User: A binder for this target faces mixed chemistry. The site joins a helix to neighbouring strands, so oily side chains lie beside a positively charged arginine and polar strand backbone. A binder has to cover the oil without leaving the charge or the backbone unsatisfied. The target is the small ribosomal subunit protein uS5 from Nitrososphaerota, and the binder is an 87-residue minibinder.
Target sequence: MPDLKSEVVDVGIIQKMTANGQSTRFKAMVAVGDKNGWLGIGKGKSKQMRIAIEKATNQAFLNVNPIKLGCGSWECRCDEKHSVPFKVNGKGGSVRIEIIPAPRGLGLVAGGKIKRLLELAGLKDAWTTAKGSTNTMNSTSQAVLDCLKHTFSQG
Starting design: DRYKRMMLRLDAQFFRALDNGEDRNFELFAESGDAVEMLEFIEENESRFFSEEERREFERLIEEIERRGFTRELNRSVIRLLDRVLQ

Predicted structure:
Amino acid sequence: MPDLKSEVVDVGIIQKMTANGQSTRFKAMVAVGDKNGWLGIGKGKSKQMRIAIEKATNQAFLNVNPIKLGCGSWECRCDEKHSVPFKVNGKGGSVRIEIIPAPRGLGLVAGGKIKRLLELAGLKDAWTTAKGSTNTMNSTSQAVLDCLKHTFSQG
Amino acid sequence: DRYKRMMLRLDAQFFRALDNGEDRNFELFAESGDAVEMLEFIEENESRFFSEEERREFERLIEEIERRGFTRELNRSVIRLLDRVLQ
Repeated sequence: MPDLKSEVVDVGIIQKMTANGQSTRFKAMVAVGDKNGWLGIGKGKSKQMRIAIEKATNQAFLNVNPIKLGCGSWECRCDEKHSVPFKVNGKGGSVRIEIIPAPRGLGLVAGGKIKRLLELAGLKDAWTTAKGSTNTMNSTSQAVLDCLKHTFSQG
Repeated sequence: DRYKRMMLRLDAQFFRALDNGEDRNFELFAESGDAVEMLEFIEENESRFFSEEERREFERLIEEIERRGFTRELNRSVIRLLDRVLQ
């Protein structure tokens, strides 16, 4: 039974001008993972922030997907599941992310937002490169998930 | 019980993300009045995780927010309290 950890990974606040004045809505993105090969991401919007967080959390649990962890580093070639088994690429909108196997002990070489997602997924050692507007969390999370799905495509 | 504690942890992470995020987001949240709504919900539904001293501190925070508005200083007080509760 996985012990899923949850994190609020993005928040946003939207104001729109309506005929009756300003309308405010809140956005949340929640990631869940067991730090052992499972990651899910969900989004929610609501006029109340608590409800947006709840919606995002429920969506994240519904979207939990397995990730194939392994050792793809030629320097290490161990049986431990600390990295990705091979280089993977992913995209989301204009964002392109590449995750590259790394030896034990290197740690995650990634921007902070990407790093948090990979940590929840259970990745301990990897190189990453990213192109595009990585400050847009919606596209960035899609690209990360795409990368992680591809761990099963080339195995 | 696990769900409610998880949601309390996510609420705490939200307040922390708000403190670390863009000033515009903080201003919009504070202006919206949603902080009191969130804290009252926690008080009504999740206060079982609070000690009696923590409950009194929480109520004082809600009262102060209602009186002064939601400031970064008060947000940090909320964060510290929730961190203690979730220890």
What does the starting design do there?

Expert: Its first three helices make the contacts. Binder L10 and F14 cover oily target residues, including V8, V11 and I53. Binder D11 and E46 form salt bridges with target R50, and binder Q13 hydrogen-bonds to the backbone of target V8. All of this is computed, not measured: the structures are models, and each effect on binding is a structure prediction model's judgement of the interface.

User: Start with a triple mutant, A17L+M38F+F41E. Position 17 is in helix 1, and the other two are in helix 3.

Expert: It comes out ahead in the prediction and becomes the current lead. A17 hardly reaches the target, while L17 lies against target D10 and V11. M38 touches only target M49; F38 also covers R50 and I53. F41 sits on R50, and E41 has only slight contact there. The larger oily surfaces at 17 and 38 probably help, but the three swaps can't be separated.

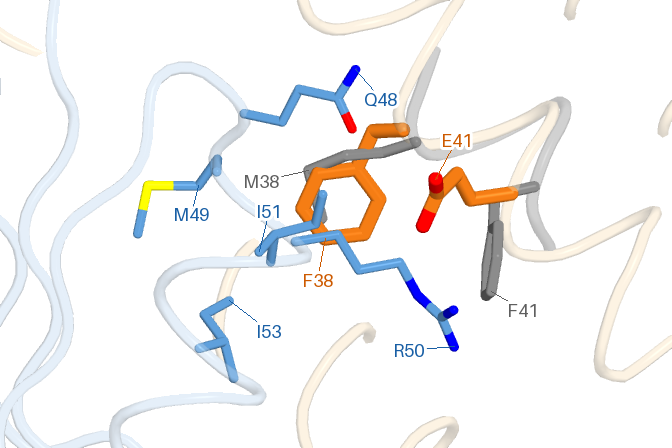
M38F and F41E beside target residues Q48, M49, R50, I51 and I53, with the old side chains in gray, the new ones in orange and the target in blue. The close-ups each come from a single predicted structure, whose polar contacts are dashed; the text counts only contacts that most of the models share.

User: Next, R2E+E46R. One swap is near the start of helix 1, the other in helix 3, and each reverses a charge.

Expert: This mutant is a poorer predicted binder, so the lead stays. R2 only grazes target D3, and E2 has no steady contact. At 46, a salt bridge with target R50 gives way to an arginine facing that arginine. D11 loses its own salt bridge with R50 as well. Repulsion between like charges at 46 is a likely reason, though R2E may contribute.

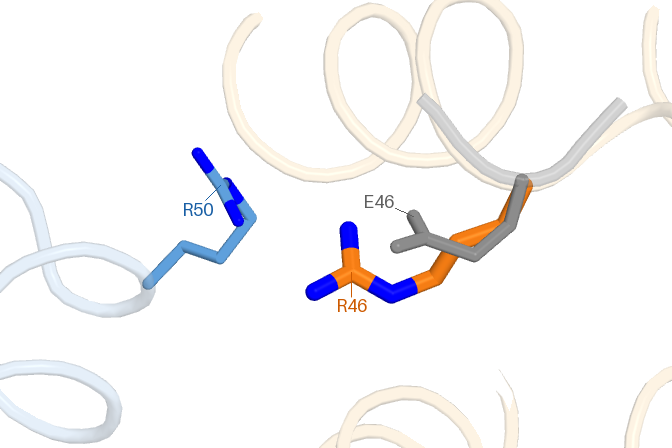
E46R beside target residue R50.

User: What about Y3Q+D34G, in helix 1 and at the start of helix 3?

Expert: The prediction puts it ahead, and both swaps are carried forward. That is surprising from the contacts alone. Y3 hydrogen-bonds to target E54, and Q3 holds nothing steadily. D34 touches target F26 and hydrogen-bonds to the backbone of M49, and G34 gives up both. Elsewhere, E41 and E46 now rest against R50, but that hardly accounts for the gain. The contacts leave this one unexplained.

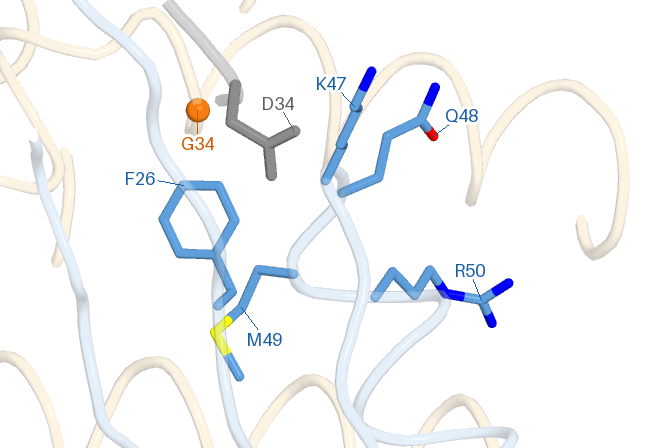
D34G beside target residues F26, K47, Q48, M49 and R50.

User: Now D11Y+F38Y, two tyrosines, one in helix 1 and one in helix 3.

Expert: It falls far behind in the prediction, and the lead is unchanged. In the lead, D11 pairs with target R50, and F38 covers M49, R50 and I53. For the mutant, the model settles on no placement it trusts, so there are no new contacts to compare. One plausible reason is that tyrosine has no negative charge to offer R50, but the pair doesn't show which swap does the harm.

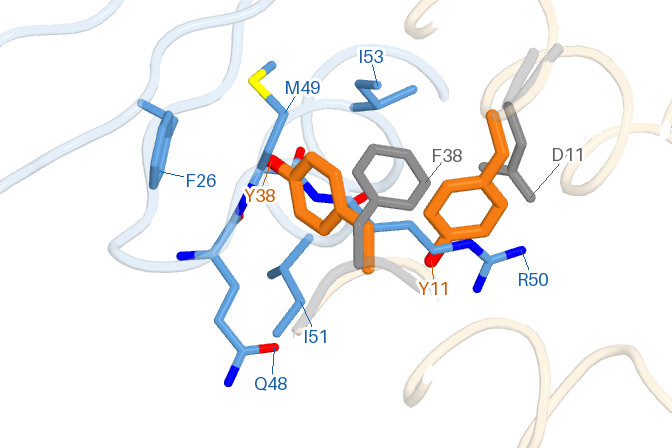
F38Y and D11Y, laid onto the earlier design's pose, beside target residues F26, Q48, M49, R50, I51 and I53.

User: Try L17V+V36E: a trimmed side chain in helix 1 and a new acid in helix 3.

Expert: This one comes out behind, so L17 and V36 stay. L17 lies against target D10 and V11; V17 touches V8 and V11 instead. Position 36 has no steady target contact with either residue. Valine's smaller oily surface may be part of the reason, but V36E could also matter in ways the contacts don't show.

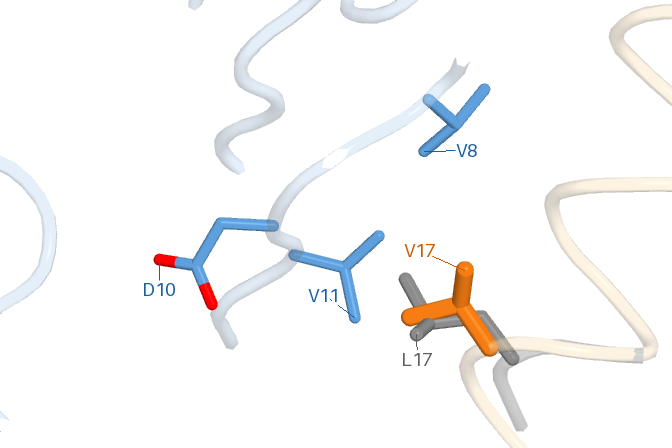
L17V beside target residues V8, D10 and V11.

User: And Q13S+E31R, in helices 1 and 2?

Expert: That mutant is a better predicted binder, and it becomes the current lead. Q13 hydrogen-bonds to the backbone of target S6 and V8. S13 keeps only the V8 bond, and still rests on E7 and V8. R31 just grazes target Q15, where E31 has no steady contact. Meanwhile L10 gains contact with V30. Perhaps the smaller serine lets its neighbours sit closer, but E31R shares any credit.

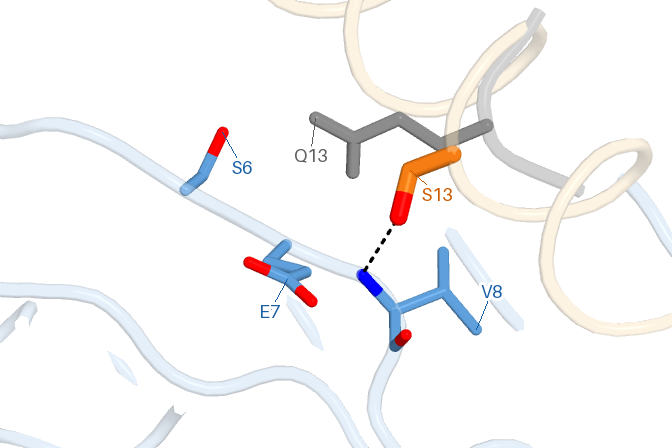
Q13S beside target residues S6, E7 and V8.

User: F29Y+F38Y puts a hydroxyl on two aromatic rings, in helices 2 and 3. How does it do?

Expert: It draws level with the lead, which stays as it was. Both tyrosines keep the phenylalanines' contacts: position 29 with target I13, F26 and M49, and position 38 with M49, R50 and I53. The aromatic ring probably does most of the work at both places. This also makes F38Y a less likely culprit in the earlier mutant with D11Y.

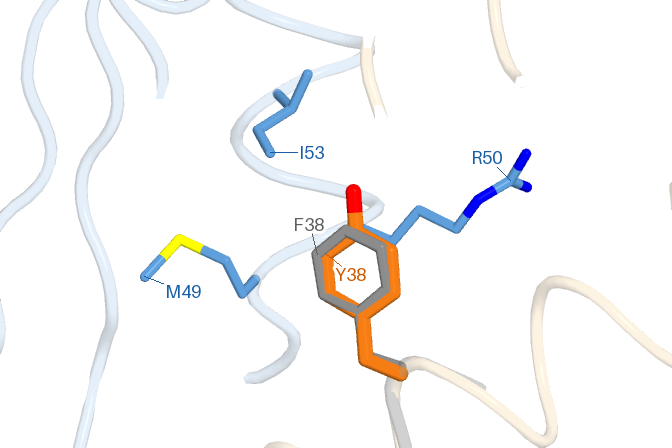
F38Y beside target residues M49, R50 and I53.

User: Q3M+L28V next. One swap adds an oily side chain in helix 1, the other shortens one in helix 2.

Expert: The prediction ranks it behind, so neither swap is kept. M3 does gain contact with target F61, where Q3 has nothing steady. V28 still touches I13, as L28 does. Elsewhere, M6 lets go of T57, and F29 lets go of I13. Those losses may outweigh the new contact, but they can't be traced to one swap.

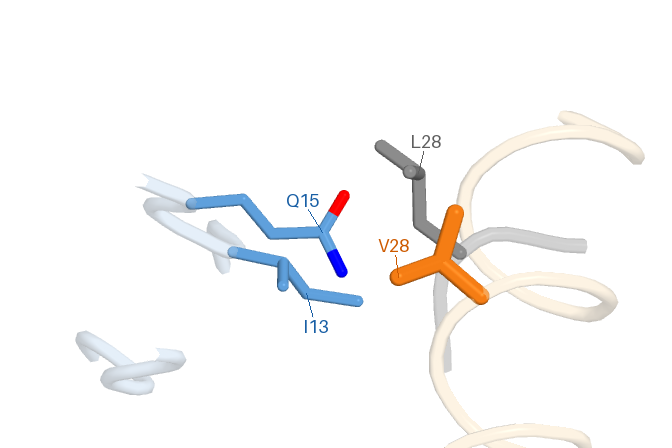
L28V beside target residues I13 and Q15.

User: What happens with D11Q+F29V, in helices 1 and 2?

Expert: It is a much poorer predicted binder, and the lead holds. The model again finds no placement it can stand behind. At stake are D11's salt bridge with target R50 and F29's cover over I13, F26 and M49. Glutamine is neutral, so it can't replace that salt bridge, which is a likely part of the problem. Valine also lacks the aromatic ring, and the two effects can't be divided.

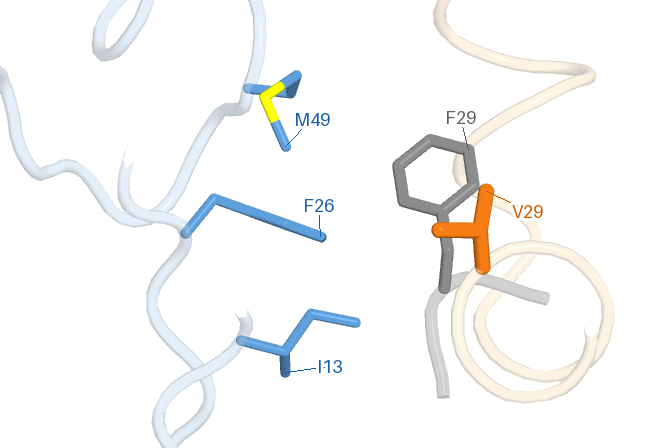
F29V beside target residues I13, F26 and M49.

User: M6K+E46Q: a lysine in helix 1, and an acid made neutral in helix 3.

Expert: This mutant comes out behind, so M6 and E46 remain. M6 covers target T57 and F61; K6 gives that up for a salt bridge with D3. E46 has a salt bridge with R50, which Q46 reduces to a hydrogen bond. Losing a full charge pair at R50 may cost more than the new one at D3 returns, though the loss of oily contact could matter as much.

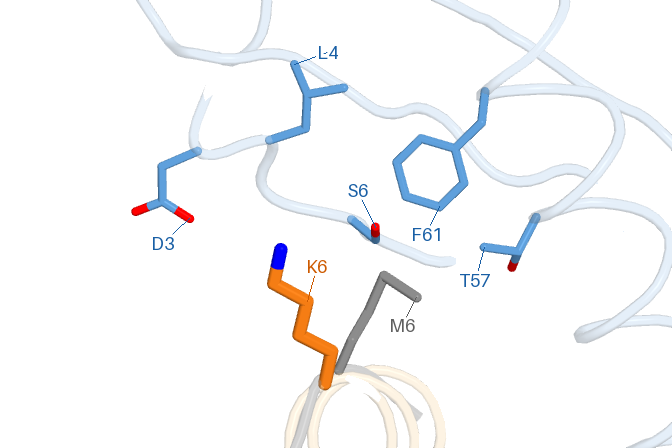
M6K beside target residues D3, L4, S6, T57 and F61.

User: Then F38Y+I42K, both in helix 3.

Expert: It drops far behind, and the lead is untouched. F38 covers target M49, R50 and I53, and I42 lies against R50. The mutant has no reliable modelled pose. F38Y draws level when paired with F29Y, so suspicion falls on I42K. A lysine there would bring positive charge towards R50, a likely but unproven reason.

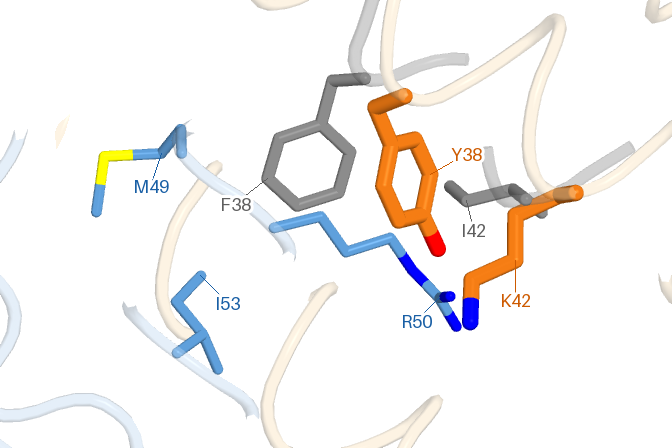
F38Y and I42K, laid onto the earlier design's pose, beside target residues M49, R50 and I53.

User: How about L10Q+S13N+G34P? Two are in helix 1, and the third is at the start of helix 3.

Expert: The prediction places this one far behind, so all three are dropped. L10 is the lead's broadest oily contact, touching target S6, E7, V8, V30, I53 and T57. S13 hydrogen-bonds to the backbone of V8, and G34 only brushes F26. With the swaps, the pose is no longer trustworthy. Putting a polar glutamine amid that oily contact is a likely cost, but the trio gives no way to weigh each change.

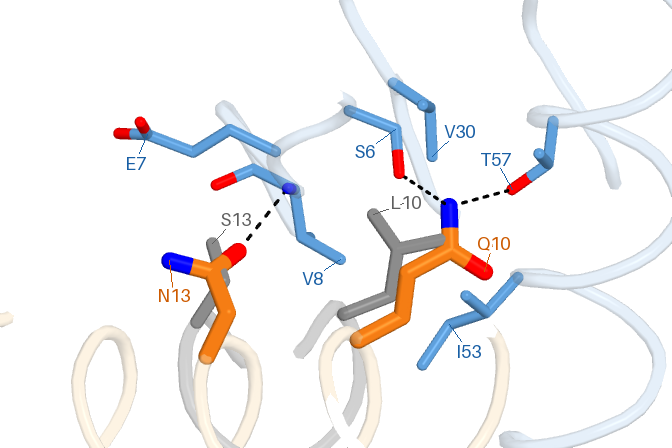
L10Q and S13N beside target residues S6, E7, V8, V30, I53 and T57.

User: L28I+E41F reshapes an oily side chain in helix 2 and returns the starting residue at 41 in helix 3.

Expert: It is a poorer predicted binder, so the lead keeps L28 and E41. I28 holds target I13 and adds Q15. F41 stays on R50 and adds I51. Yet D11 loses some of its contact with R50, and M6 loses T57. Phenylalanine can't offer R50 a negative charge, which may be why more contact at 41 doesn't help. L28I remains a possible contributor.

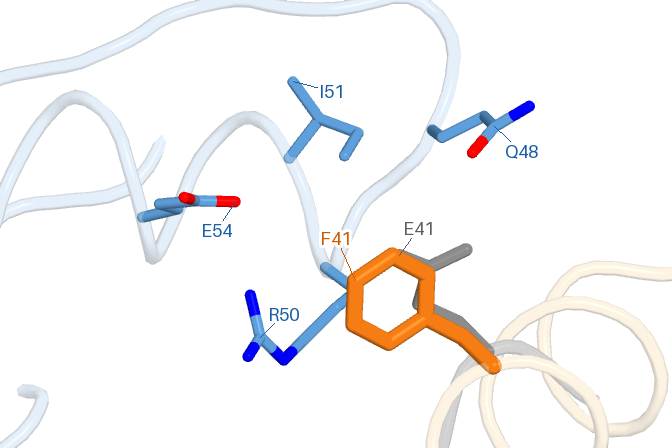
E41F beside target residues Q48, R50, I51 and E54.

User: D11Y+E41T takes an acid out of helix 1 and another out of helix 3.

Expert: It lands far behind, and the lead stands. This time there is a modelled pose to read. Y11 still rests on target R50 and hydrogen-bonds to E54, but the salt bridge is gone. T41 keeps its contact with R50. The likely reason is the loss of negative charge around R50, to which both swaps contribute.

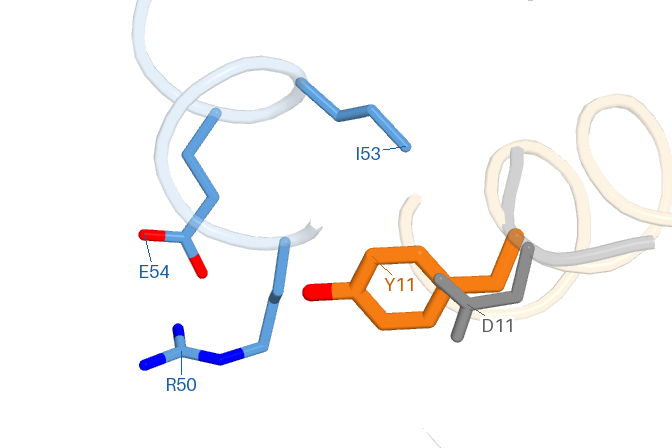
D11Y beside target residues R50, I53 and E54.

User: N25L+N45K, in helices 2 and 3?

Expert: There is nothing to choose between it and the lead in the prediction, so the lead remains. N25 only grazes target V11 and I13, and L25 makes firmer contact with both. Position 45 stays at the margin near R50 either way. The extra oily contact brings no visible gain, and the contacts don't say why.

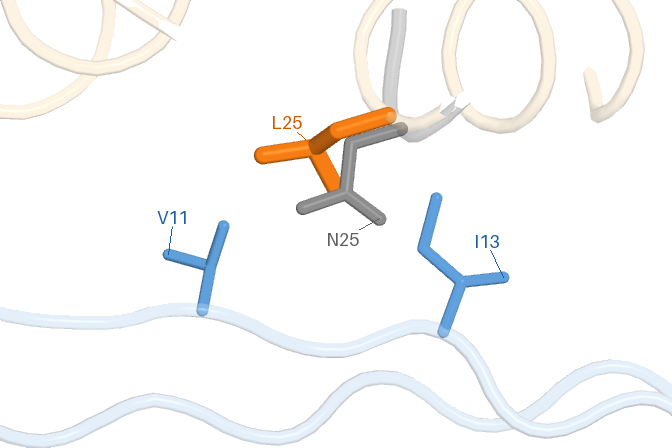
N25L beside target residues V11 and I13.

User: And R2P+L28K, in helices 1 and 2?

Expert: This mutant also matches the lead without replacing it. R2 lies near target K5, a like charge, and P2 has no steady contact. K28 keeps L28's contact with I13 and adds a hydrogen bond to that residue's backbone. Lysine's long chain can probably do both, but the pair as a whole gains nothing.

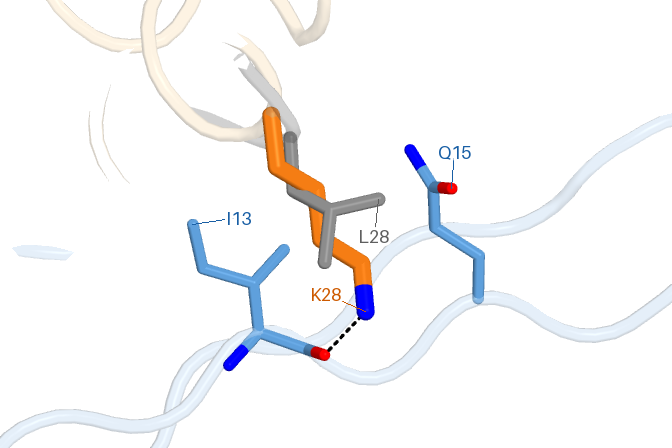
L28K beside target residues I13 and Q15.

User: Which design is the overall best, then?

Expert: The lead that took on Q13S+E31R. It carries A17L, M38F, F41E, Y3Q, D34G, Q13S and E31R, and comes out far ahead of the starting design in the prediction.
Final design: DRQKRMMLRLDASFFRLLDNGEDRNFELFARSGGAVEFLEEIEENESRFFSEEERREFERLIEEIERRGFTRELNRSVIRLLDRVLQ

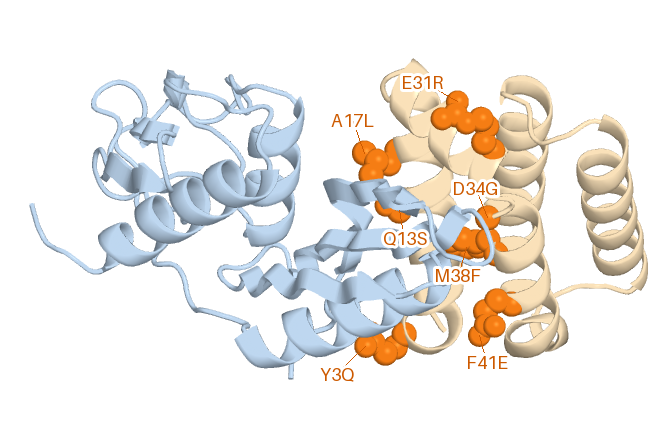
The whole final complex, with the target in pale blue, the binder in pale orange and the side chains that differ from the start as orange spheres.

User: So what does this target want from a binder?

Expert: The predictions favor negative charge around target R50. D11 matters most clearly: all three mutants that replace it, with tyrosine or glutamine, fall far behind, though each carries a second swap. E46 and E41 follow the same pattern, since every mutant that removes either one trails. Avoid arginine at 46, and be wary of lysine at 42.

Around that charge, the site wants oily cover. Keep L10 over the strands and I53, and M6 by T57 and F61. Aromatic rings suit positions 29 and 38, facing M49, where phenylalanine and tyrosine score alike when swapped together. At 17, leucine appears in the better design against both alanine and valine, always alongside other swaps.

The exposed backbone of V8 wants a small polar partner, and S13 serves. Asparagine there is untested on its own. Glycine at 34 is part of a gain that the contacts don't explain, and proline there is part of a large loss.

Other positions are more forgiving. Leucine at 25 and lysine at 45 change nothing together. At 28, lysine holds level in its pair, while valine and isoleucine sit in pairs that trail. More contact is not enough by itself: M3 and F41 both add some, in mutants that come out behind.